Biochemist: This site on FabZ, a 3-hydroxyacyl-[acyl-carrier-protein] dehydratase from Maricaulales, mixes aromatic rings, prolines and aliphatic side chains with charged groups and exposed backbone. How does a 72-residue minibinder cover the greasy parts while accommodating the polar ones?

The target sequence is: MSDRIENAEIQTLLPHRYPFLLIDAAEDYIAGQSIVGIKGVTANEPFFPGHFPGNPVMPGVLMIEAMAQAGAVLMYKTLGASPDSATVFFMGADKVRFRAPVRPGMMLRMPVTVTAARHGVFKFKGEVWADGKRAVQAEFSAKAIENI

The starting binder is: GFNITKEEERALKKLAKFIVKWEKKNGIDWQLALAEGNEEIDDEVMGVFSKIPNLITGYYALEHYIKEERAK

Backbone model:
């Protein structure tokens, strides 16, 4: 039975809140290995108002952030930690490829896989799939540091 | 202000100038070009953002600097 991590639990695992929380739920969590972040993209998102009205496209940089938040959920659960006990810092991304625009009405699935982990640093390979098409692929890393 | 370093601020302002000039030259929304995998815009944007720890703050700072640049 696949256990879905609903948004209420996501909010215990991440410090991010509206409008900076970019994942709605997660599923397929495997400790130390992988997770799939879930986000519905709606017309109400704060990042759609702006340049070129009438052609809403989700910013590619924010899709990287969404993948990173899915990675952070994986890290917090794998480490048995929470935002009260540890802080997860994004360290960077590389090999980023954007393949298709993401628009209101699409459902995102964001598979994120651990490729290396040591000394609190996790390296990931991640993708964003929008309605069954790959929109983004990237590698990224983050570090967990215990709070004092 | 934005919670970014002076180095990050300089890089994002430079990127904003590049983006505005690039849009005028190409007649294309930079966000759409990025999303469709345009290599030139992807390389410039990700050359900056690959090194910025707070992607959200960096993104909204960039939007702000783009607005300022367009107003010139």
């Amino acid at each position: 039975m696949s256990d879905r991590i609903e948004n209420a639990e996501i909010q215990t695992l991440l410090p991010h809140r509206y409008p900076f929380l970019l994942i709605d739920a997660a599923e397929d969590y495997i400790a130390g290995q992988s997770i799939v972040g879930i986000k519905g993209v709606t017309a109400n998102e704060p990042f759609f108002p702006g340049h070129f009205p009438g052609n809403p496209v989700m910013p590619g940089v924010l899709m990287i952030e969404a993948m990173a938040q899915a990675g952070a959920v994986l890290m917090y659960k794998t480490l048995g930690a929470s935002p009260d006990s540890a802080t997860v810092f994004f360290m960077g991304a590389d090999k980023v490829r954007f393949r298709a625009p993401v628009r209101p009405g699409m459902m995102l699935r964001m598979p994120v896989t651990v490729t290396a982990a040591r000394h609190g640093v996790f390296k990931f390979k991640g993708e964003v799939w929008a309605d069954g098409k790959r929109a983004v692929q990237a590698e990224f890393s983050a570090k967990a540091i215990e709070n004092i | 202000g934005f919670n970014i370093t002076k180095e990050e601020e300089r890089a994002l302002k430079k990127l904003a100038k590049f983006i505005v000039k690039w849009e005028k030259k190409n007649g294309i929304d930079w966000q759409l070009a990025l999303a469709e995998g345009n290599e030139e815009i992807d390389d410039e944007v990700m050359g900056v953002f690959s090194k910025i720890p707070n992607l959200i703050t960096g993104y909204y700072a960039l939007e702000h600097y783009i607005k300022e640049e367009r107003a010139k």

Structural biologist: Structures and outcomes here are computed rather than measured, with binding changes reflecting how a structure prediction model rates each variant's interface. Initially, the binder's fourth helix lies against target Phe20 and the helix around Val61. Its second and third helices meet target Phe98, and its Ala35 forms a backbone hydrogen bond with target Ala100.

Biochemist: If the binder takes L34M and R70L, does binding suffer?

Structural biologist: No, predicted binding improves, and both substitutions carry forward. In the binder's second helix, Met34 rests against target Phe98, as leucine does. Position 70, in the fourth helix, has no stable target contact as either arginine or leucine. Flexible methionine may fit the ring better, but this pair doesn't separate the contributions.

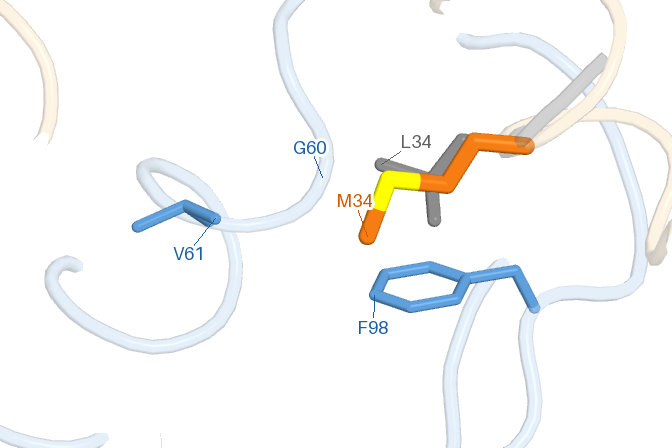
L34M beside target Gly60, Val61 and Phe98, with the old side chain gray, the new one orange and target residues blue. The close-ups each come from a single predicted structure, whose polar contacts are dashed; the text counts only contacts that most of the models share.

Biochemist: Is M34L with T57L expected to enhance or reduce affinity?

Structural biologist: It is expected to reduce it greatly, leaving no reliable binding arrangement. Beforehand, binder Met34 touches target Phe98, while Thr57 in the binder's fourth helix has no lasting contact. The starting design accommodates Leu34, so reverting it doesn't obviously explain so large a loss.

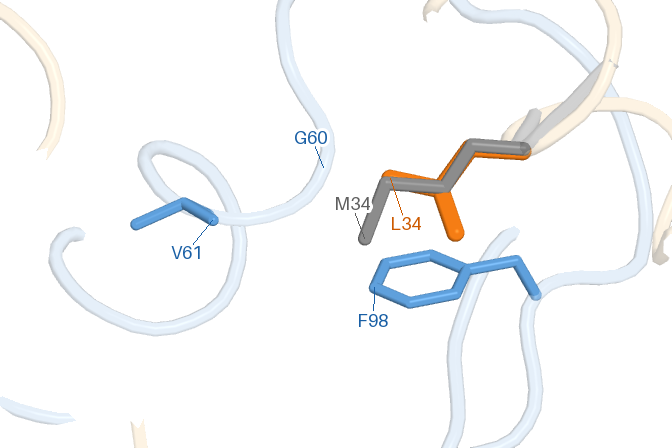
M34L overlaid on the earlier pose, near target Gly60, Val61 and Phe98.

Biochemist: Do I28K, Q31L and I56T improve binding, or are they a liability?

Structural biologist: They improve predicted binding, giving the best design so far. Lys28, in a binder loop, now grazes target Phe52, and binder Leu31 replaces glutamine against target Pro59. In the fourth helix, Thr56 keeps target Phe20 and trades Glu65 for Leu62. Binder Glu36 loses target Pro101, and binder Tyr59 loses target Val61. Leucine may suit the nonpolar proline ring, and smaller threonine may fit more easily, but neither is tested alone.

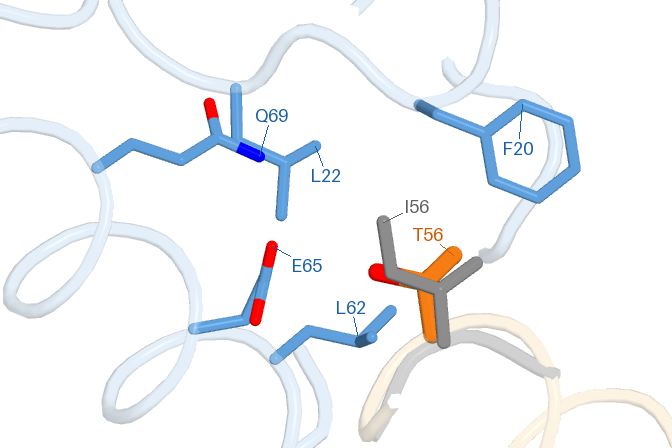
I56T among target Phe20, Leu22, Leu62 and Glu65.

Biochemist: Tell me whether binding rises after L32R and L55E.

Structural biologist: No, it is predicted to fall sharply, and the binder's placement becomes uncertain. Its Leu32 normally covers target Val57 and Pro101, and its Leu55 meets target Val61, Ile64, Glu65 and Phe90. Burying charges there is probably costly, and target Glu65 could also repel the new glutamate.

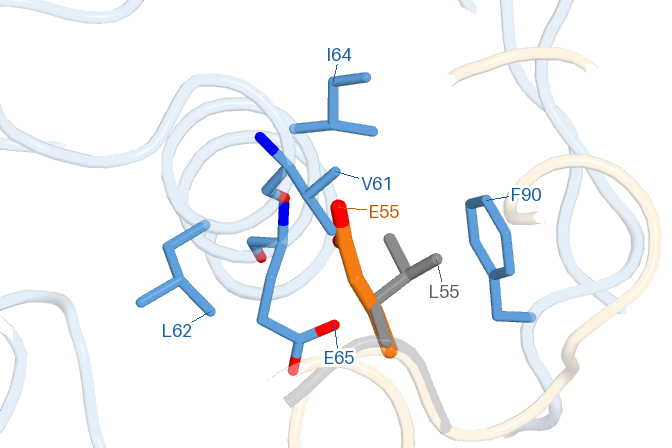
L55E overlaid on the earlier pose, near target Val61, Ile64, Glu65 and Phe90.

Biochemist: Would binding suffer with D29F and E36M?

Structural biologist: Yes, severely in the prediction, which finds no convincing complex. Beforehand, the binder's loop residue Asp29 lies against target Phe52, and its Glu36 skims target Phe98. Both substitutions replace acids with hydrophobic groups, perhaps where water is the preferred neighbor, but the contacts don't establish a cause.

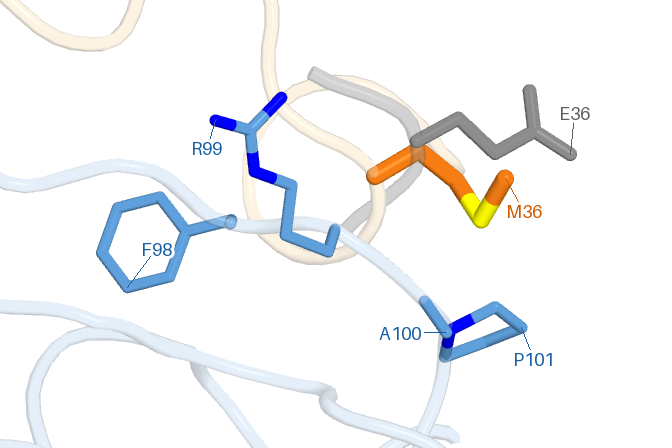
E36M near target Phe98, Arg99, Ala100 and Pro101.

Biochemist: Should L31G, S50A and P53L enhance affinity or reduce it?

Structural biologist: They are expected to reduce it heavily, with no dependable placement of the binder. Glycine removes the side chain that meets target Pro59. Binder Ser50 only brushes target Met91, Gly92 and Ala93, and binder Pro53 grazes target Phe90. Putting glycine in a helix and taking proline from a loop could also loosen the binder's fold.

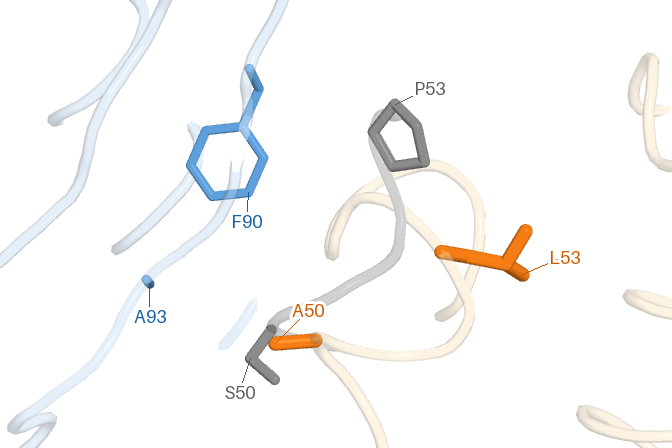
S50A and P53L overlaid on the earlier pose, near target Phe90 and Ala93.

Biochemist: Does D42R improve binding, or is it a liability?

Structural biologist: It improves predicted binding, and this becomes the best design so far. Like aspartate, Arg42 in the binder's third helix contacts target Phe98, but it adds a hydrogen bond to the backbone of target Val96. Arginine's longer reach and ability to donate hydrogen bonds plausibly explain the gain.

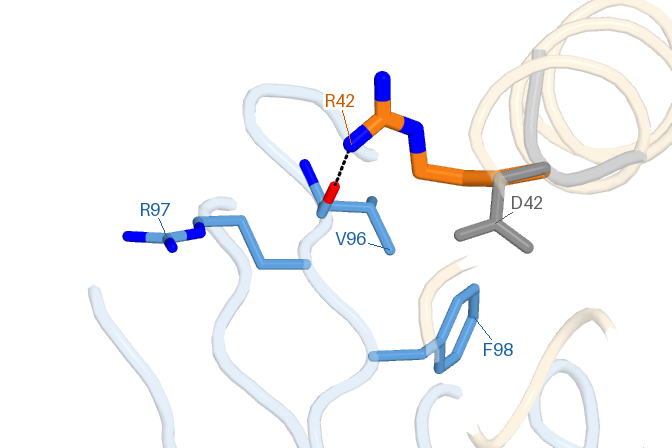
D42R beside target Val96, Arg97 and Phe98.

Biochemist: Does binding rise after K28W?

Structural biologist: No, modelled binding falls. In this design, neither lysine nor tryptophan at that loop position holds a contact with the target, while binder Leu32 loses target Val57. The bulky ring may disturb the neighboring helix without finding a partner of its own.

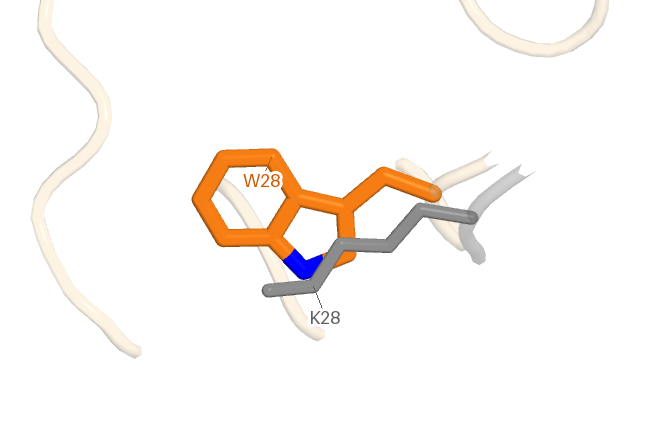
K28W, with no target residue close enough to be drawn.

Biochemist: If K28W comes with M34L, does binding suffer?

Structural biologist: Yes, predicted binding drops steeply, and the complex is no longer well defined. Of these binder positions, only Met34 has a steady partner, target Phe98. The loss exceeds that from K28W alone, which suggests that methionine suits this spot better than branched leucine.

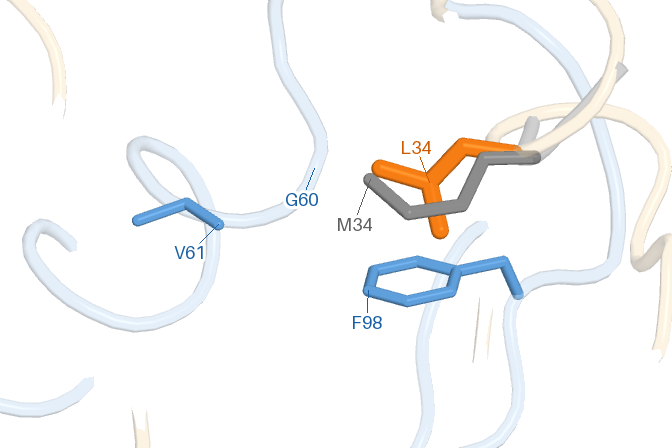
M34L superimposed on the earlier pose, beside target Gly60, Val61 and Phe98.

Biochemist: Are D29S and L70K expected to be affinity-enhancing or affinity-reducing?

Structural biologist: They are expected to be neither, so the best design so far stands. Binder Ser29 only skims target Phe52, and Lys70 gives up the contact that Leu70 now makes with target His51. Binder Met34 gains target Gly60, while binder Leu32 loses target Val57. These shifts may be minor or may offset each other.

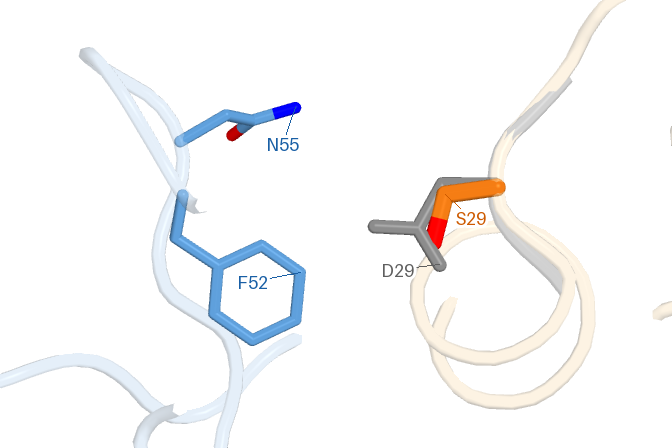
D29S near target Phe52 and Asn55.

Biochemist: Do A35E, G37F and S50N help binding, or are they a liability?

Structural biologist: They are a major predicted liability, leaving no trustworthy arrangement. Binder Ala35 normally sits against target Pro101 and shares a backbone hydrogen bond with target Ala100, while binder Gly37 and Ser50 touch the target only lightly. Larger side chains may stop the backbones from approaching, though no single substitution can be blamed.

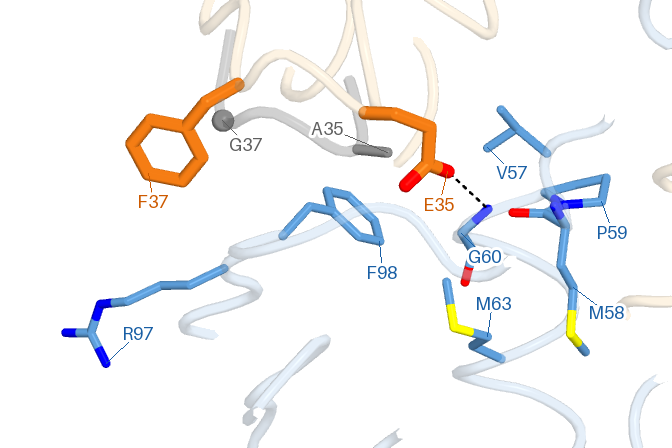
A35E and G37F with target Val57, Pro59, Arg97 and Phe98.

Biochemist: Tell me whether binding rises with L31Q, P53K and T57I.

Structural biologist: No, computed binding stays about flat, and the variant is set aside. Binder Gln31 still meets target Pro59, while binder Lys53 and Ile57 keep glancing contacts with target Phe90 and Phe20, respectively. Binder Glu36 regains target Pro101, but binder Met46 loses target Ile64 and binder Leu55 loses target Val61. Leucine therefore seems dispensable at position 31, as does proline at 53.

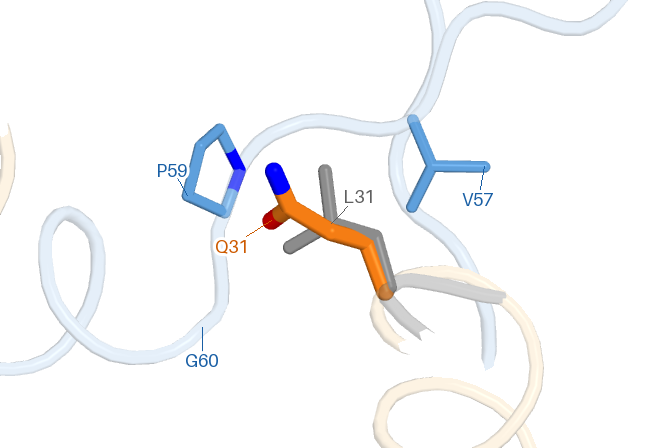
L31Q beside target Val57, Pro59 and Gly60.

Biochemist: Would binding suffer with D29S alone?

Structural biologist: No, it is predicted to hold steady, and aspartate stays. Serine lies against target Phe52 as aspartate does, so this contact apparently needs no negative charge.

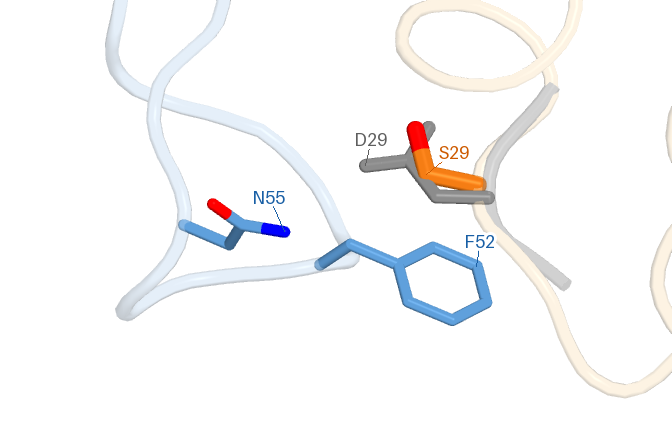
D29S alongside target Phe52 and Asn55.

Biochemist: Is T56F with Y59M expected to enhance or reduce affinity?

Structural biologist: It is expected to reduce it greatly. Binder Phe56 adds target Pro19 and Leu22 to Phe20 and Leu62, and binder Met59 adds target Val61 to Pro59 and Leu62. Binder Glu63 also gains a hydrogen bond to target His51. However, binder Glu23 loses target Phe52, binder Leu70 loses target His51, and binder Arg42 loses its bond to target Val96. The larger ring may wedge the binder out of position, so extra local contact need not mean a better fit.

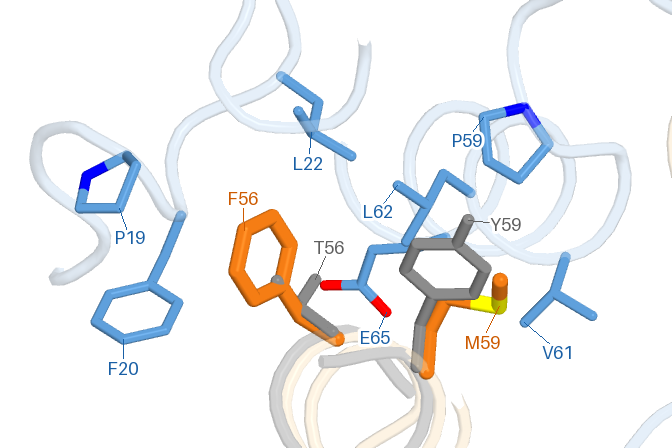
T56F and Y59M among target Pro19, Phe20, Leu22, Pro59, Val61 and Leu62.

Biochemist: Is E63M an improvement or a liability?

Structural biologist: Neither; it is predicted to be neutral and isn't kept. Glu63 in the binder's fourth helix brushes target Phe47, Pro49 and Gly50, whereas methionine brushes only Pro49. Binder Tyr59 takes over target Val61 from binder Leu55. Binder Arg42 also loses its hydrogen bond to target Val96, so that bond may not be arginine's whole benefit.

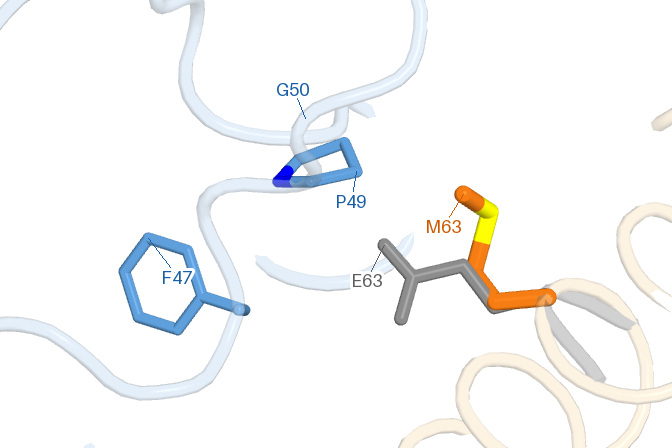
E63M near target Phe47, Pro49 and Gly50.

Biochemist: Does binding rise after L55Y?

Structural biologist: No, modelled binding stays level, and leucine remains. Tyrosine keeps target Val61, Ile64, Glu65 and Phe90 and adds a backbone hydrogen bond to Glu65, while binder Tyr59 gains target Val61. This patch appears to accept an aromatic ring about as readily as an aliphatic chain.

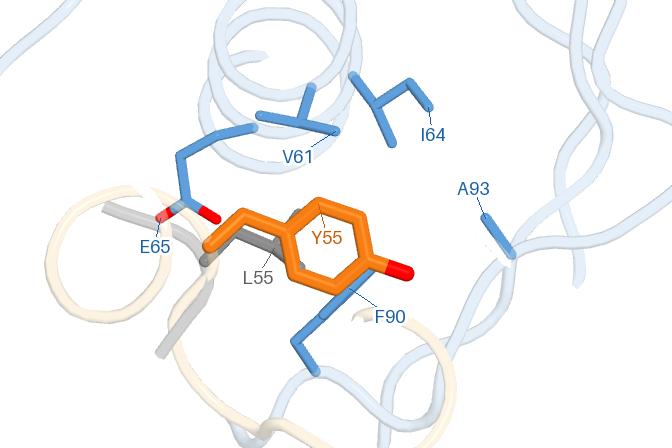
L55Y among target Val61, Ile64, Glu65 and Phe90.

Biochemist: If the binder takes F49W, does binding suffer?

Structural biologist: Yes, predicted binding suffers badly, and no credible complex emerges. Phe49 in the binder's third helix normally rests on target Val61. Tryptophan is also aromatic, but its larger ring system probably crowds either the interface or the binder's own core.

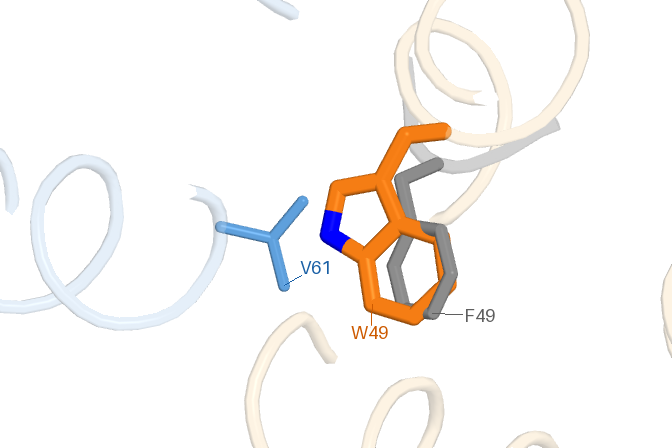
F49W beside target Val61.

Biochemist: Which design is best overall?

Structural biologist: The one carrying I28K, Q31L, L34M, D42R, I56T and R70L. It is predicted to bind far better than the starting design, with a confidently modelled interface.

Its sequence is: GFNITKEEERALKKLAKFIVKWEKKNGKDWLLAMAEGNEEIRDEVMGVFSKIPNLTTGYYALEHYIKEELAK

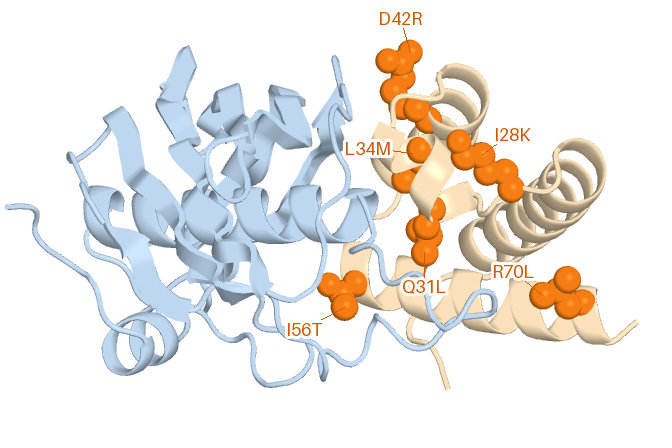
The final complex, with the target pale blue, the binder pale orange and side chains that differ from the start as orange spheres.

Biochemist: So what does this target want from a binder?

Structural biologist: The predictions favor a closely fitted, mostly nonpolar surface. Binder Met46, Phe49, Leu55 and Tyr59 cover the target helix around Val61, with phenylalanine preferred to tryptophan at 49 and either leucine or tyrosine serving at 55. Around target Phe98, they favor flexible methionine at binder position 34 and arginine at 42, which can reach the target backbone.

The best design keeps small side chains at binder Ala35, bonded to the backbone of target Ala100, and binder Thr56, against target Phe20 and Leu62. Its Leu32 covers target Val57 and Pro101, its Tyr60 meets target Pro46 and Phe47, and its Glu23, Ile66 and Leu70 surround target His51. Binder position 29 accepts aspartate or serine, and 63 accepts glutamate or methionine.

The predictions disfavor tryptophan at binder positions 28 and 49. Less certainly, because these substitutions come in groups, they also disfavor charges at 32 and 55, glycine at 31, hydrophobic replacements at 29 and 36, and added bulk at 35, 37 and 56.